# Side-chain changes at a nanobody interface with an Amaricoccus DNA transformation protein

An aspartate in a loop, next to a patch of leucine, valine and proline side chains, was the most distinctive residue of the site studied here. The target was a DNA transformation protein from Amaricoccus, possibly a single domain of it, and the binder was a 119-residue nanobody. Nothing was measured: all structures and effects on binding came from computational prediction.

Target sequence: MLGGMAKARPEILDYYAELFEPLGVVEARRLFGGWQLLLDGRGFAFVISDVLYFRTDPPLRSELEGEGSRPFAYSRKDGREISTKLMSAPEADVDDPDALRAWAVRALAVG

Starting nanobody: QVQLQESGGGLVQAGGSLRLSCAASGIIDSIPTEAWYRQTPGKQRERIAIITINRITRYVDSVKGRFTISRDDAKNTMYLQMNSLIPEDTAVYYCNLLTVKKKTADEFWGRGTQVTVSS

Co-folded model of the target and the binder:
Amino acid sequence: MLGGMAKARPEILDYYAELFEPLGVVEARRLFGGWQLLLDGRGFAFVISDVLYFRTDPPLRSELEGEGSRPFAYSRKDGREISTKLMSAPEADVDDPDALRAWAVRALAVG
Amino acid sequence: QVQLQESGGGLVQAGGSLRLSCAASGIIDSIPTEAWYRQTPGKQRERIAIITINRITRYVDSVKGRFTISRDDAKNTMYLQMNSLIPEDTAVYYCNLLTVKKKTADEFWGRGTQVTVSS
């Protein structure tokens, strides 16, 4: 059984995958301690520790920061902190499927 | 506000063909996804064909090769060409459209059209 030996697929991942299905064909794959979401084979988001993050470029990152989003960040063994291009969904939008779909389309447009 | 109206359903013998139409009215100010769903009594709606936000057409295995989704931009109408129909295709067929704006999205559904395939 895959889930029992590999980390179990979190239930919230299925919730987000179904939420984004109106945009196209959604897939999820394990990547970097979490789960990447892809639409039509294009990665656009991650679910890490039950938090939805969108892939960003500088303009999208800046807009999400203005909405209160925070980057996913982690510490390396040498104590260095790495801030990624992944930005959390705004708290105001986490329960709004239509807002999340709009952010996803923005994330899909990131080159 | 967008309104969707399906037409073209009806009774057809197995092996036959039908073309469903979905006419959209109202203002569409973004490029939408466009899809066909079907539902049999007691089951959840199943998406069977979609033109995705990336403009890629995709089908579920049960209809692949028999059904074709297409669009006529001039008529603001989406189509589902259904060939080689079998009794298992009997269902209410719904068209679906998702519009996406900068900060929100809206999903629209038609009222449905019955397709009945007799053996």
């Amino acid at each position: 059984m895959l889930g029992g030996m590999a980390k179990a697929r979190p239930e919230i991942l299925d919730y987000y995958a179904e939420l984004f299905e109106p945009l196209g064909v959604v897939e999820a794959r394990r990547l970097f301690g979490g789960w990447q979401l892809l639409l039509d084979g294009r990665g656009f988001a991650f679910v890490i520790s039950d938090v939805l993050y969108f892939r960003t470029d500088p303009p999208l990152r800046s807009e999400l920061e203005g909405e209160g989003s925070r980057p996913f960040a982690y510490s390396r063994k040498d104590g260095r902190e790495i801030s990624t291009k992944l930005m959390s969904a705004p708290e105001a939008d986490v329960d709004d499927p239509d807002a999340l779909r709009a952010w996803a389309v923005r994330a899909l447009a990131v080159g | 506000q967008v309104q969707l109206q399906e037409s073209g359903g009806g009774l057809v013998q197995a092996g036959g063909s039908l073309r469903l139409s979905c006419a959209a009215s109202g203002i569409i100010d973004s490029i939408p996804t466009e899809a066909w769903y079907r539902q049999t009594p007691g089951k959840q709606r199943e998406r069977i064909a979609i033109i995705t936000i990336n403009r890629i057409t995709r089908y579920v295995d049960s209809v692949k090769g028999r059904f074709t989704i297409s669009r006529d931009d001039a008529k603001n109408t989406m189509y589902l060409q259904m060939n080689s129909l079998i009794p298992e295709d009997t269902a209410v067929y719904y068209c679906n459209l998702l519009t996406v704006k900068k900060k929100t999205a809206d999903e629209f559904w038609g009222r449905g059209t019955q397709v009945t395939v007799s053996s």

Numbering runs sequentially along each chain and follows no antibody scheme. The aspartate, target Asp40, initially met Thr52, Asn54 and Ile56 of the binder's CDR2. CDR1 and CDR3 covered target Pro22 and Leu23, and CDR3 also lay along the target helix carrying Asp98, Ala102 and Val105. At each step, a script changed the best binder so far, called the working design, and the variant was compared with it.

## CDR2 and its neighbours

Step 1 made R58N/T99S. Binder Arg58 had rested against target Val25, while Thr99 had no stable partner. The pair was predicted to boost binding and was carried forward. Asn58 still touched Val25 and Ser99 still had no partner, so the contacts did not explain the gain.

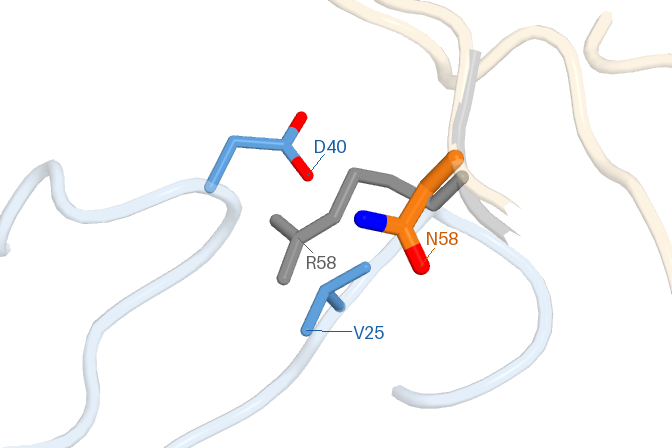
R58N beside target Val25 and Asp40, with the old side chain gray, the new one orange and target residues blue. These views use one predicted model apiece and draw its polar contacts as dashes; a bond that most other predictions lack is treated as absent in the text.

Step 2 introduced I53V/L98V. Binder Ile53 had packed against target Leu23 and Val105, with a main-chain hydrogen bond to Leu23, and binder Leu98 had covered Pro22 and Leu23. The variant was predicted to bind far worse and was dropped. It could not be placed reliably. Shortening both side chains may have left Leu23 poorly covered in this setting.

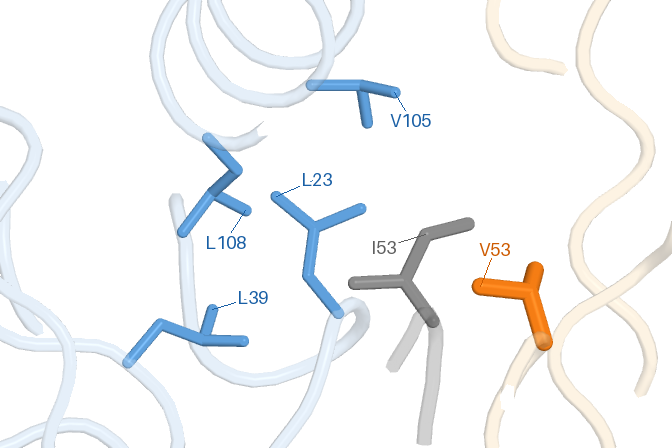
I53V overlaid on the earlier pose, with target Leu23, Leu39, Val105 and Leu108.

In step 3, N54I replaced an asparagine that hydrogen-bonded to target Asp40. The modelled interaction became much weaker, and Asn54 stayed. Ile54 reached target Leu39, Asp40, Arg42 and Leu108, but the binder shifted, losing hydrogen bonds to Pro22 and Asp98 and the packing of its Leu98 on Leu23. With these neighbours, the new contacts apparently came at the expense of the wider fit.

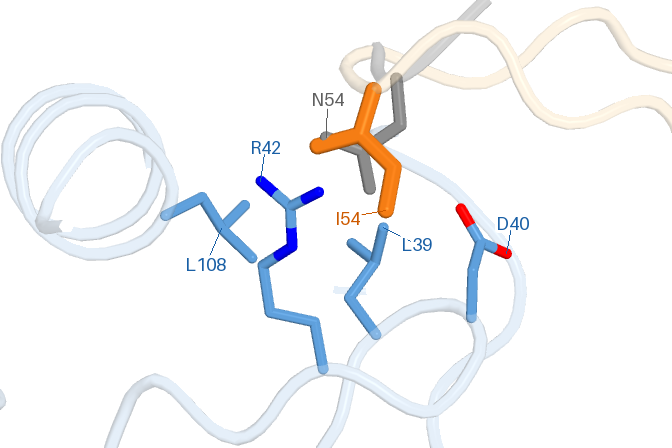
N54I among target Leu39, Asp40, Arg42 and Leu108.

## The two aspartates, Asp98 and Asp40

Step 4 tested A105S, at an alanine that lay against target Asp98 and shared a main-chain hydrogen bond with it. This change was expected to help and joined the working design. Ser105 kept those contacts and added a side-chain hydrogen bond to Asp98, probably because a small hydroxyl could reach the carboxylate without displacing the backbone.

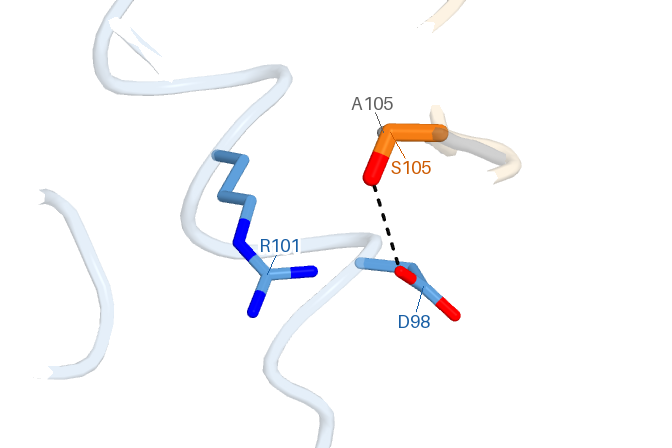
A105S with target Asp98 and Arg101.

I56T/T104I followed in step 5. Binder Ile56 had leaned on target Asp40, and Thr104 had only grazed Asp98, Ala99 and Ala102. The result was expected to be a weaker binder and was set aside. Thr56 hydrogen-bonded to Asp40, Ile104 barely reached Asp98, and binder Lys103 formed a salt bridge with target Asp93. Losing the main-chain bond from Ser105 and the packing of Leu98 on target Leu23 may have outweighed these polar gains.

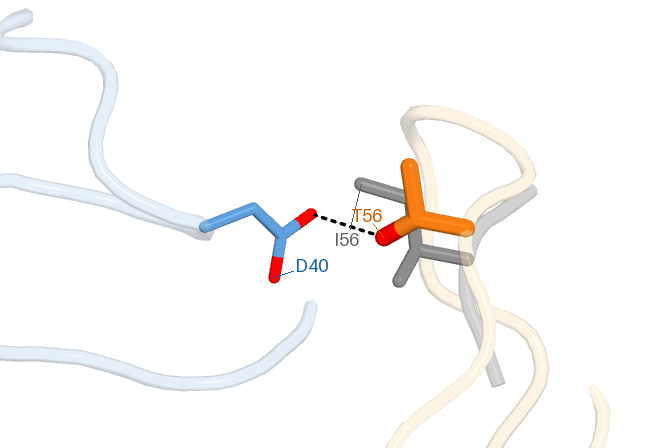
I56T next to target Asp40.

Step 6 combined I53Q/N54I, replacing the isoleucine on target Leu23 and Val105 and the asparagine bonded to Asp40. The changes were predicted to diminish binding sharply and were discarded. No dependable pose emerged. Polar glutamine probably suited the nonpolar patch poorly, although N54I alone had already been costly.

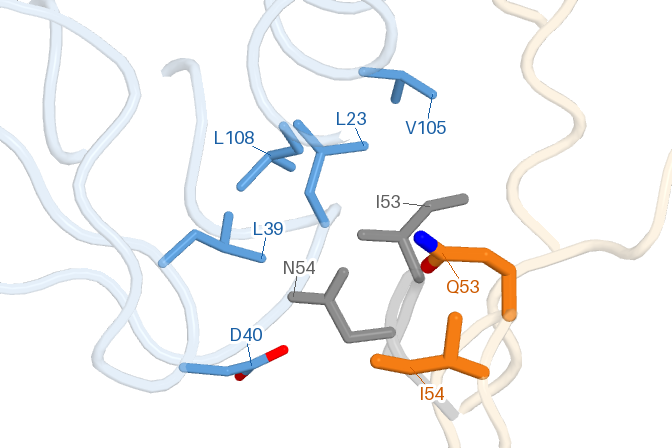
I53Q/N54I superimposed on the earlier pose, with target Leu23, Leu39, Asp40, Val105 and Leu108.

Step 7 applied L98I/S105T to the leucine over target Pro22 and Leu23 and the serine bonded to target Asp98. Predicted binding was essentially unchanged, so the working design stood. Ile98 touched only Pro22, and binder Val100 left target Ala102. Thr105 retained the bonds to Asp98 and packed against Arg101, suggesting that its hydroxyl could stand in for serine's.

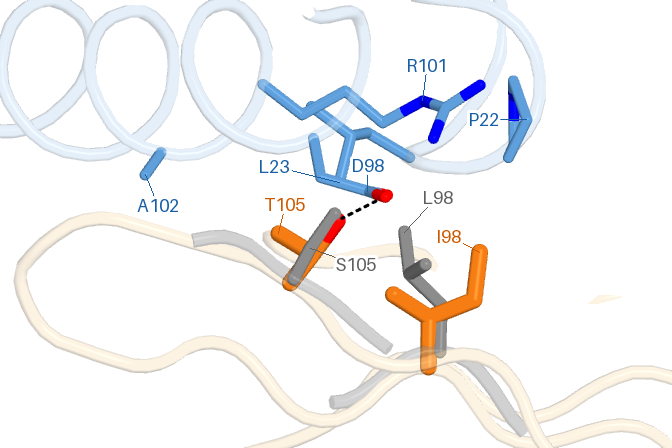
L98I/S105T with target Pro22, Leu23, Asp98, Arg101 and Ala102.

Step 8 made I53V/N54I/K102R/T104S. Binder Ile53 had sat on target Leu23 and Val105 and Asn54 on Asp40, whereas Lys102 and Thr104 had only brushed the target. The set was expected to hurt considerably and was not kept. Val53 held the main-chain bond and Val105, Ile54 met Leu39, Asp40 and Arg42, and Ser104 remained marginal. Arg102 paired with target Glu63 but approached the like-charged Arg106. As in step 3, the main-chain bond to Asp98 disappeared, hinting at a poorer overall fit.

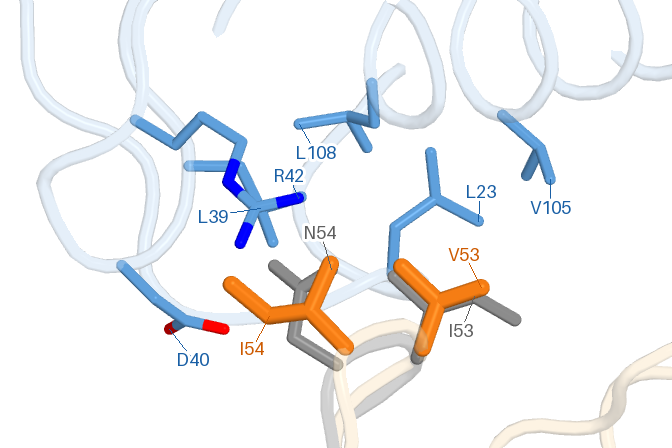
I53V/N54I with target Leu23, Leu39, Asp40, Arg42, Val105 and Leu108.

Step 9 brought D29S/N54T/N58R/S105D. Binder Asp29 had no steady contact, Asn54 had bonded to target Asp40, Asn58 had touched Val25, and Ser105 had bonded to Asp98. This variant was predicted to bind much worse and was abandoned. Its placement was unreliable. Repulsion between the new Asp105 and target Asp98 was one plausible cause, but no change was isolated.

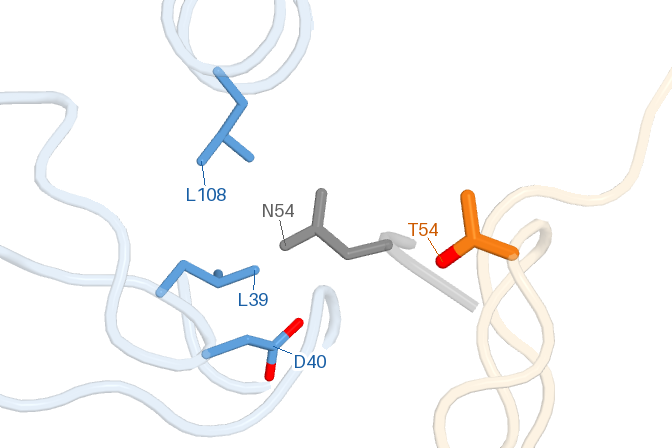
N54T laid onto the earlier pose, near target Leu39, Asp40 and Leu108.

## Around Pro22 and Leu23

Step 10 introduced T33S/K101Y. Binder Thr33 had hydrogen-bonded to the backbone of target Pro22 and touched Leu23, while Lys101 had skimmed Ala102. The modelled interaction weakened, and neither change was retained. Ser33 preserved the threonine's contacts, and Tyr101 found no partner. Binder Pro32 and Ile53 gained nonpolar contacts while Val100 lost target Val105, a mixed picture that gave no clear cause.

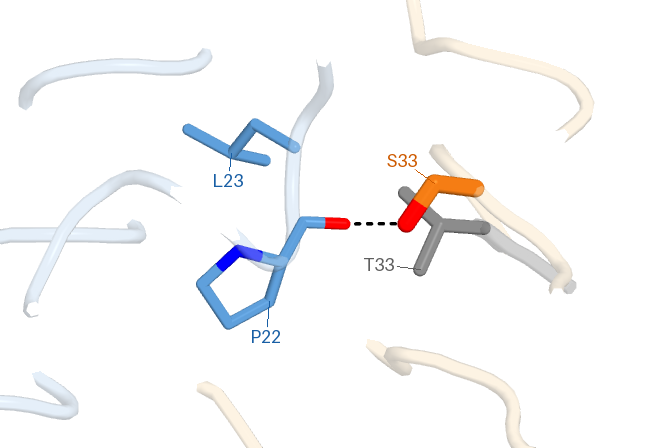
T33S beside target Pro22 and Leu23.

Step 11 paired T33A/L98V, altering the same threonine and the leucine that also covered target Pro22 and Leu23. The variant was expected to be a stronger binder and became the working design. Ala33 touched only Leu23, Val98 touched only Pro22, and binder Ile53 lost target Val105. Fewer contacts did not explain the gain, though smaller side chains may have eased crowding. The bond from Thr33 to Pro22 appeared dispensable.

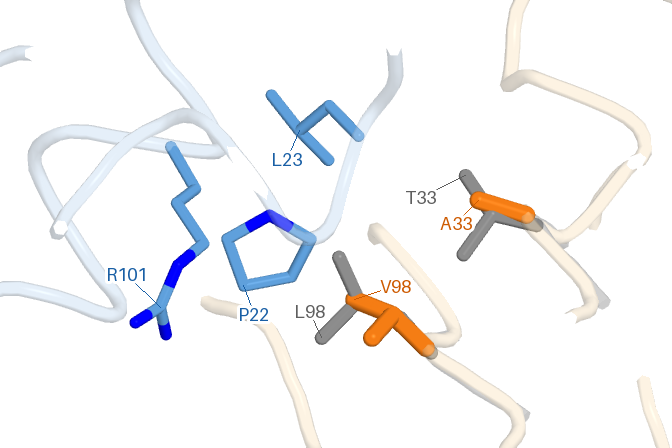
T33A/L98V with target Pro22, Leu23 and Arg101.

## CDR2 between Leu23 and Asp40

In step 12, I53T/S105A changed the isoleucine that packed on and bonded to target Leu23, and the serine bonded to Asp98. The pair was predicted to diminish binding greatly and was rejected. Thr53 made no lasting contact, and binder Thr52 lost target Gly24 and Asp40, although Asn58 bonded to Asp40. Ala105 kept the main-chain bond to Asp98 and met Arg101 and Ala102. A polar residue at 53 may have loosened CDR2, compounding the loss of the serine hydroxyl.

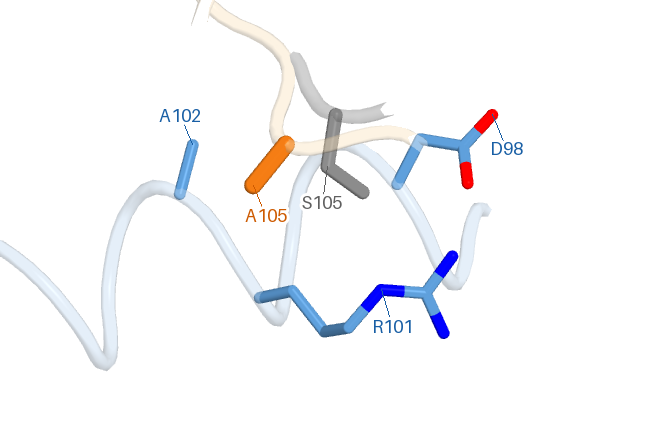
S105A with target Asp98, Arg101 and Ala102.

Step 13 tested T52S/T104S. Binder Thr52 had packed against target Gly24 and Asp40 and hydrogen-bonded to the latter; Thr104 was peripheral. The changes were expected to make little difference and were not adopted. Ser52 kept the hydrogen bond without the packing, suggesting that the hydroxyl mattered more than the methyl. Ser104 stayed peripheral. Binder Ile53 regained target Val105, Asn54 bonded to the Leu39 backbone, and Val98 lost Pro22.

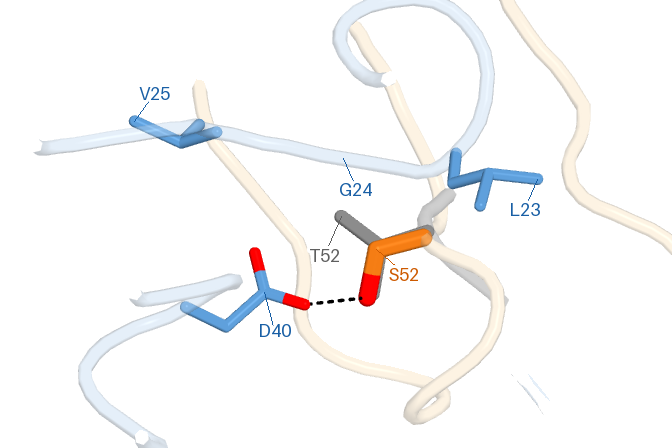
T52S with target Leu23, Gly24, Val25 and Asp40.

Step 14 combined T52S/I53V/N54I/K103Y. Binder Thr52 and Asn54 had bonded to target Asp40, Ile53 had held Leu23, and Lys103 had only grazed the surface. The variant was predicted to bind better, and all four changes were carried forward. Ser52 and Asn58 bonded to Asp40, Val53 packed on Leu23 and Val105, Ile54 met Leu39, Asp40, Arg42 and Leu108, and Tyr103 bonded to Glu63. Unlike in step 8, I53V/N54I was accompanied by smaller residues at 33, 52 and 98, which may have made room. No single change could be credited.

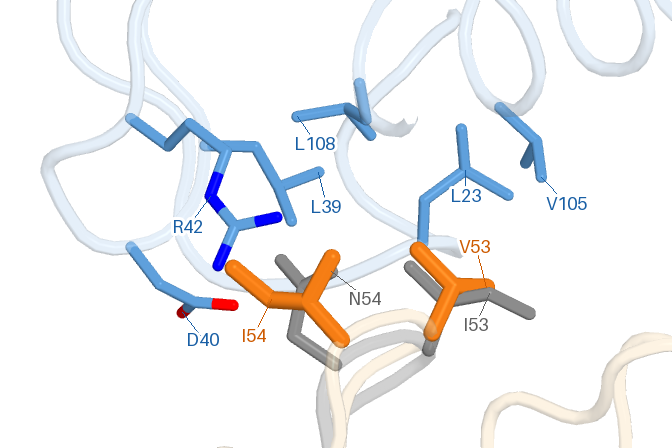
I53V/N54I amid target Leu23, Leu39, Asp40, Arg42, Val105 and Leu108.

## The helix face from Asp98 to Leu108

Step 15 made N58I/V100D. Binder Asn58 had touched target Val25 and bonded to Asp40, and Val100 had rested on Ala102 and Val105. The modelled interaction grew far weaker, and the variant was dropped. It had no trustworthy pose. Placing a charge against a nonpolar face and removing a hydrogen-bond donor from Asp40 could each have contributed.

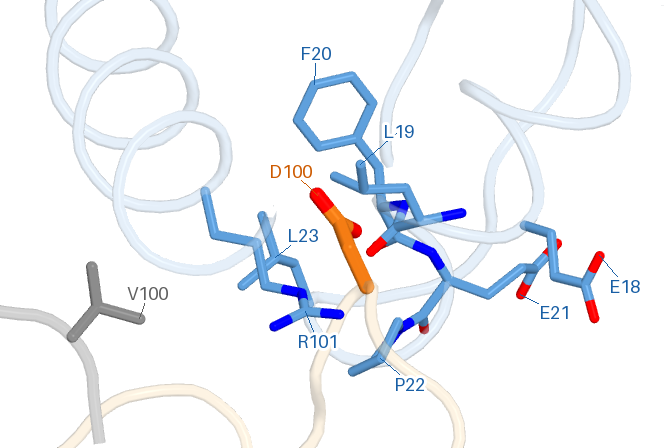
V100D overlaid on the earlier pose, with target Glu18 through Leu23 and Arg101.

Step 16 applied I31G/V100A/K102R/D106S. Binder Ile31 had touched target Val105, Val100 had covered Ala102 and Val105, Lys102 had lain against Arg106, and Asp106 had no partner. Predicted binding stayed about level, leaving the working design in place. Gly31 and Ser106 had no steady contacts, Ala100 kept only Val105, and Ser105 lost its side-chain bond to Asp98. Arg102 formed a salt bridge with target Glu63 and Tyr103 gained packing, perhaps offsetting those losses.

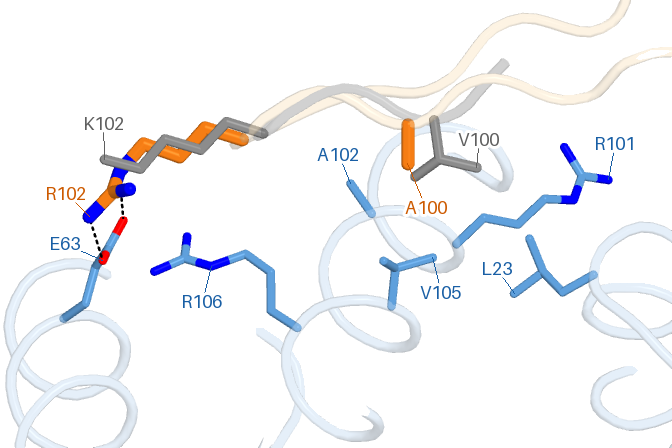
V100A/K102R with target Leu23, Glu63, Arg101, Ala102, Val105 and Arg106.

In step 17, V53L/V98L enlarged the binder valines that touched target Leu23 and Val105, and target Pro22, respectively. This was expected to hurt, and both valines stayed. Leu53 matched the old contacts and Leu98 added Leu23, but binder Ile31 lost target Val105 and Ile54 lost Leu108. The extra bulk probably held neighbouring residues off the helix.

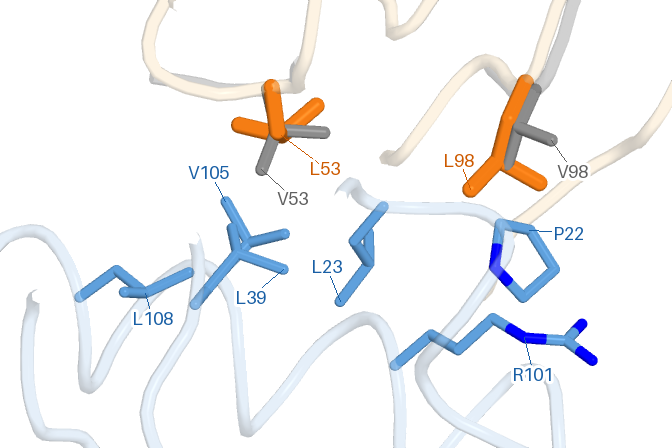
V53L/V98L with target Pro22, Leu23, Leu39, Arg101, Val105 and Leu108.

Step 18 introduced V98Y/S105Q, replacing the valine on target Pro22 and the serine bonded to Asp98. The outcome was an expected weaker binder, which was not kept. Tyr98 reached Pro22, Leu23 and Arg101, hydrogen-bonding to the arginine. Gln105 touched Asp98 without bonding to it, and binder Ile31 and Val53 lost target Val105, again suggesting too much bulk.

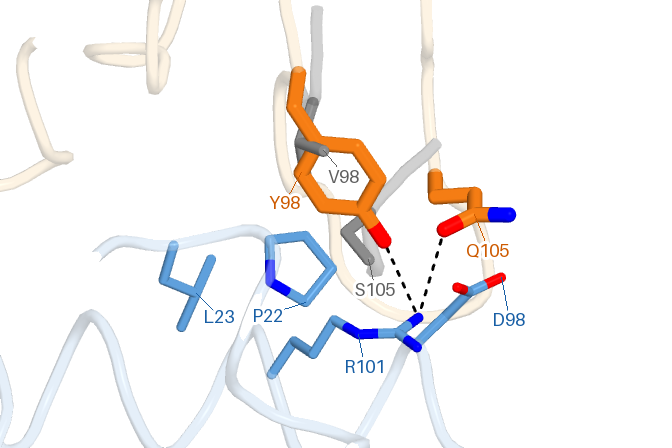
V98Y/S105Q with target Pro22, Leu23, Asp98 and Arg101.

Step 19 tested I54V, shortening the side chain on target Leu39, Asp40, Arg42 and Leu108. The modelled interaction hardly changed, and Ile54 was retained. Val54 lost only Arg42, implying that this contact added little.

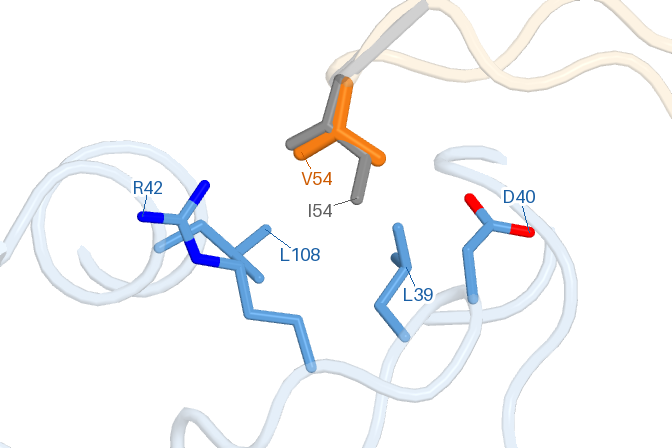
I54V with target Leu39, Asp40, Arg42 and Leu108.

## What the target wants from a binder

The best design came from step 14 and carried T33A/T52S/I53V/N54I/R58N/L98V/T99S/K103Y/A105S. It was predicted to bind far better than the starting nanobody, with a confidently modelled interface.

Final nanobody: QVQLQESGGGLVQAGGSLRLSCAASGIIDSIPAEAWYRQTPGKQRERIAIISVIRITNYVDSVKGRFTISRDDAKNTMYLQMNSLIPEDTAVYYCNLVSVKKYTSDEFWGRGTQVTVSS

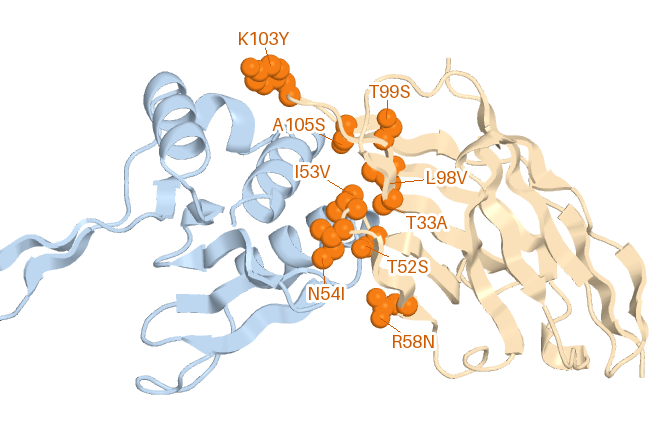
The final complex, with the target pale blue, the binder pale orange and side chains differing from the start as orange spheres.

The predictions favored compact nonpolar residues at binder positions 33, 53, 98 and 100, facing target Pro22, Leu23, Ala102 and Val105. Isoleucine or valine at 54 suited target Leu39 and Leu108, but isoleucine was favored only alongside other changes. Binder Arg47, never varied, bonded to the backbone of target Glu21 and Gly24.

The target's acidic residues were best met by neutral hydrogen-bond donors: Ser52 and Asn58 for Asp40, Tyr103 for Glu63, and serine or threonine at 105 for Asp98. The last had the clearest support, since A105S was tested alone. Main-chain bonds from binder 53 to target Leu23 and from binder 105 to target Asp98 appeared worth preserving.

On the evidence of combined changes, the predictions disfavored polar residues at binder 53, aspartate at 100 or 105, and added bulk at 53, 98 or 105 once the interface had been trimmed. New contacts tended not to pay when they displaced the rest of the interface.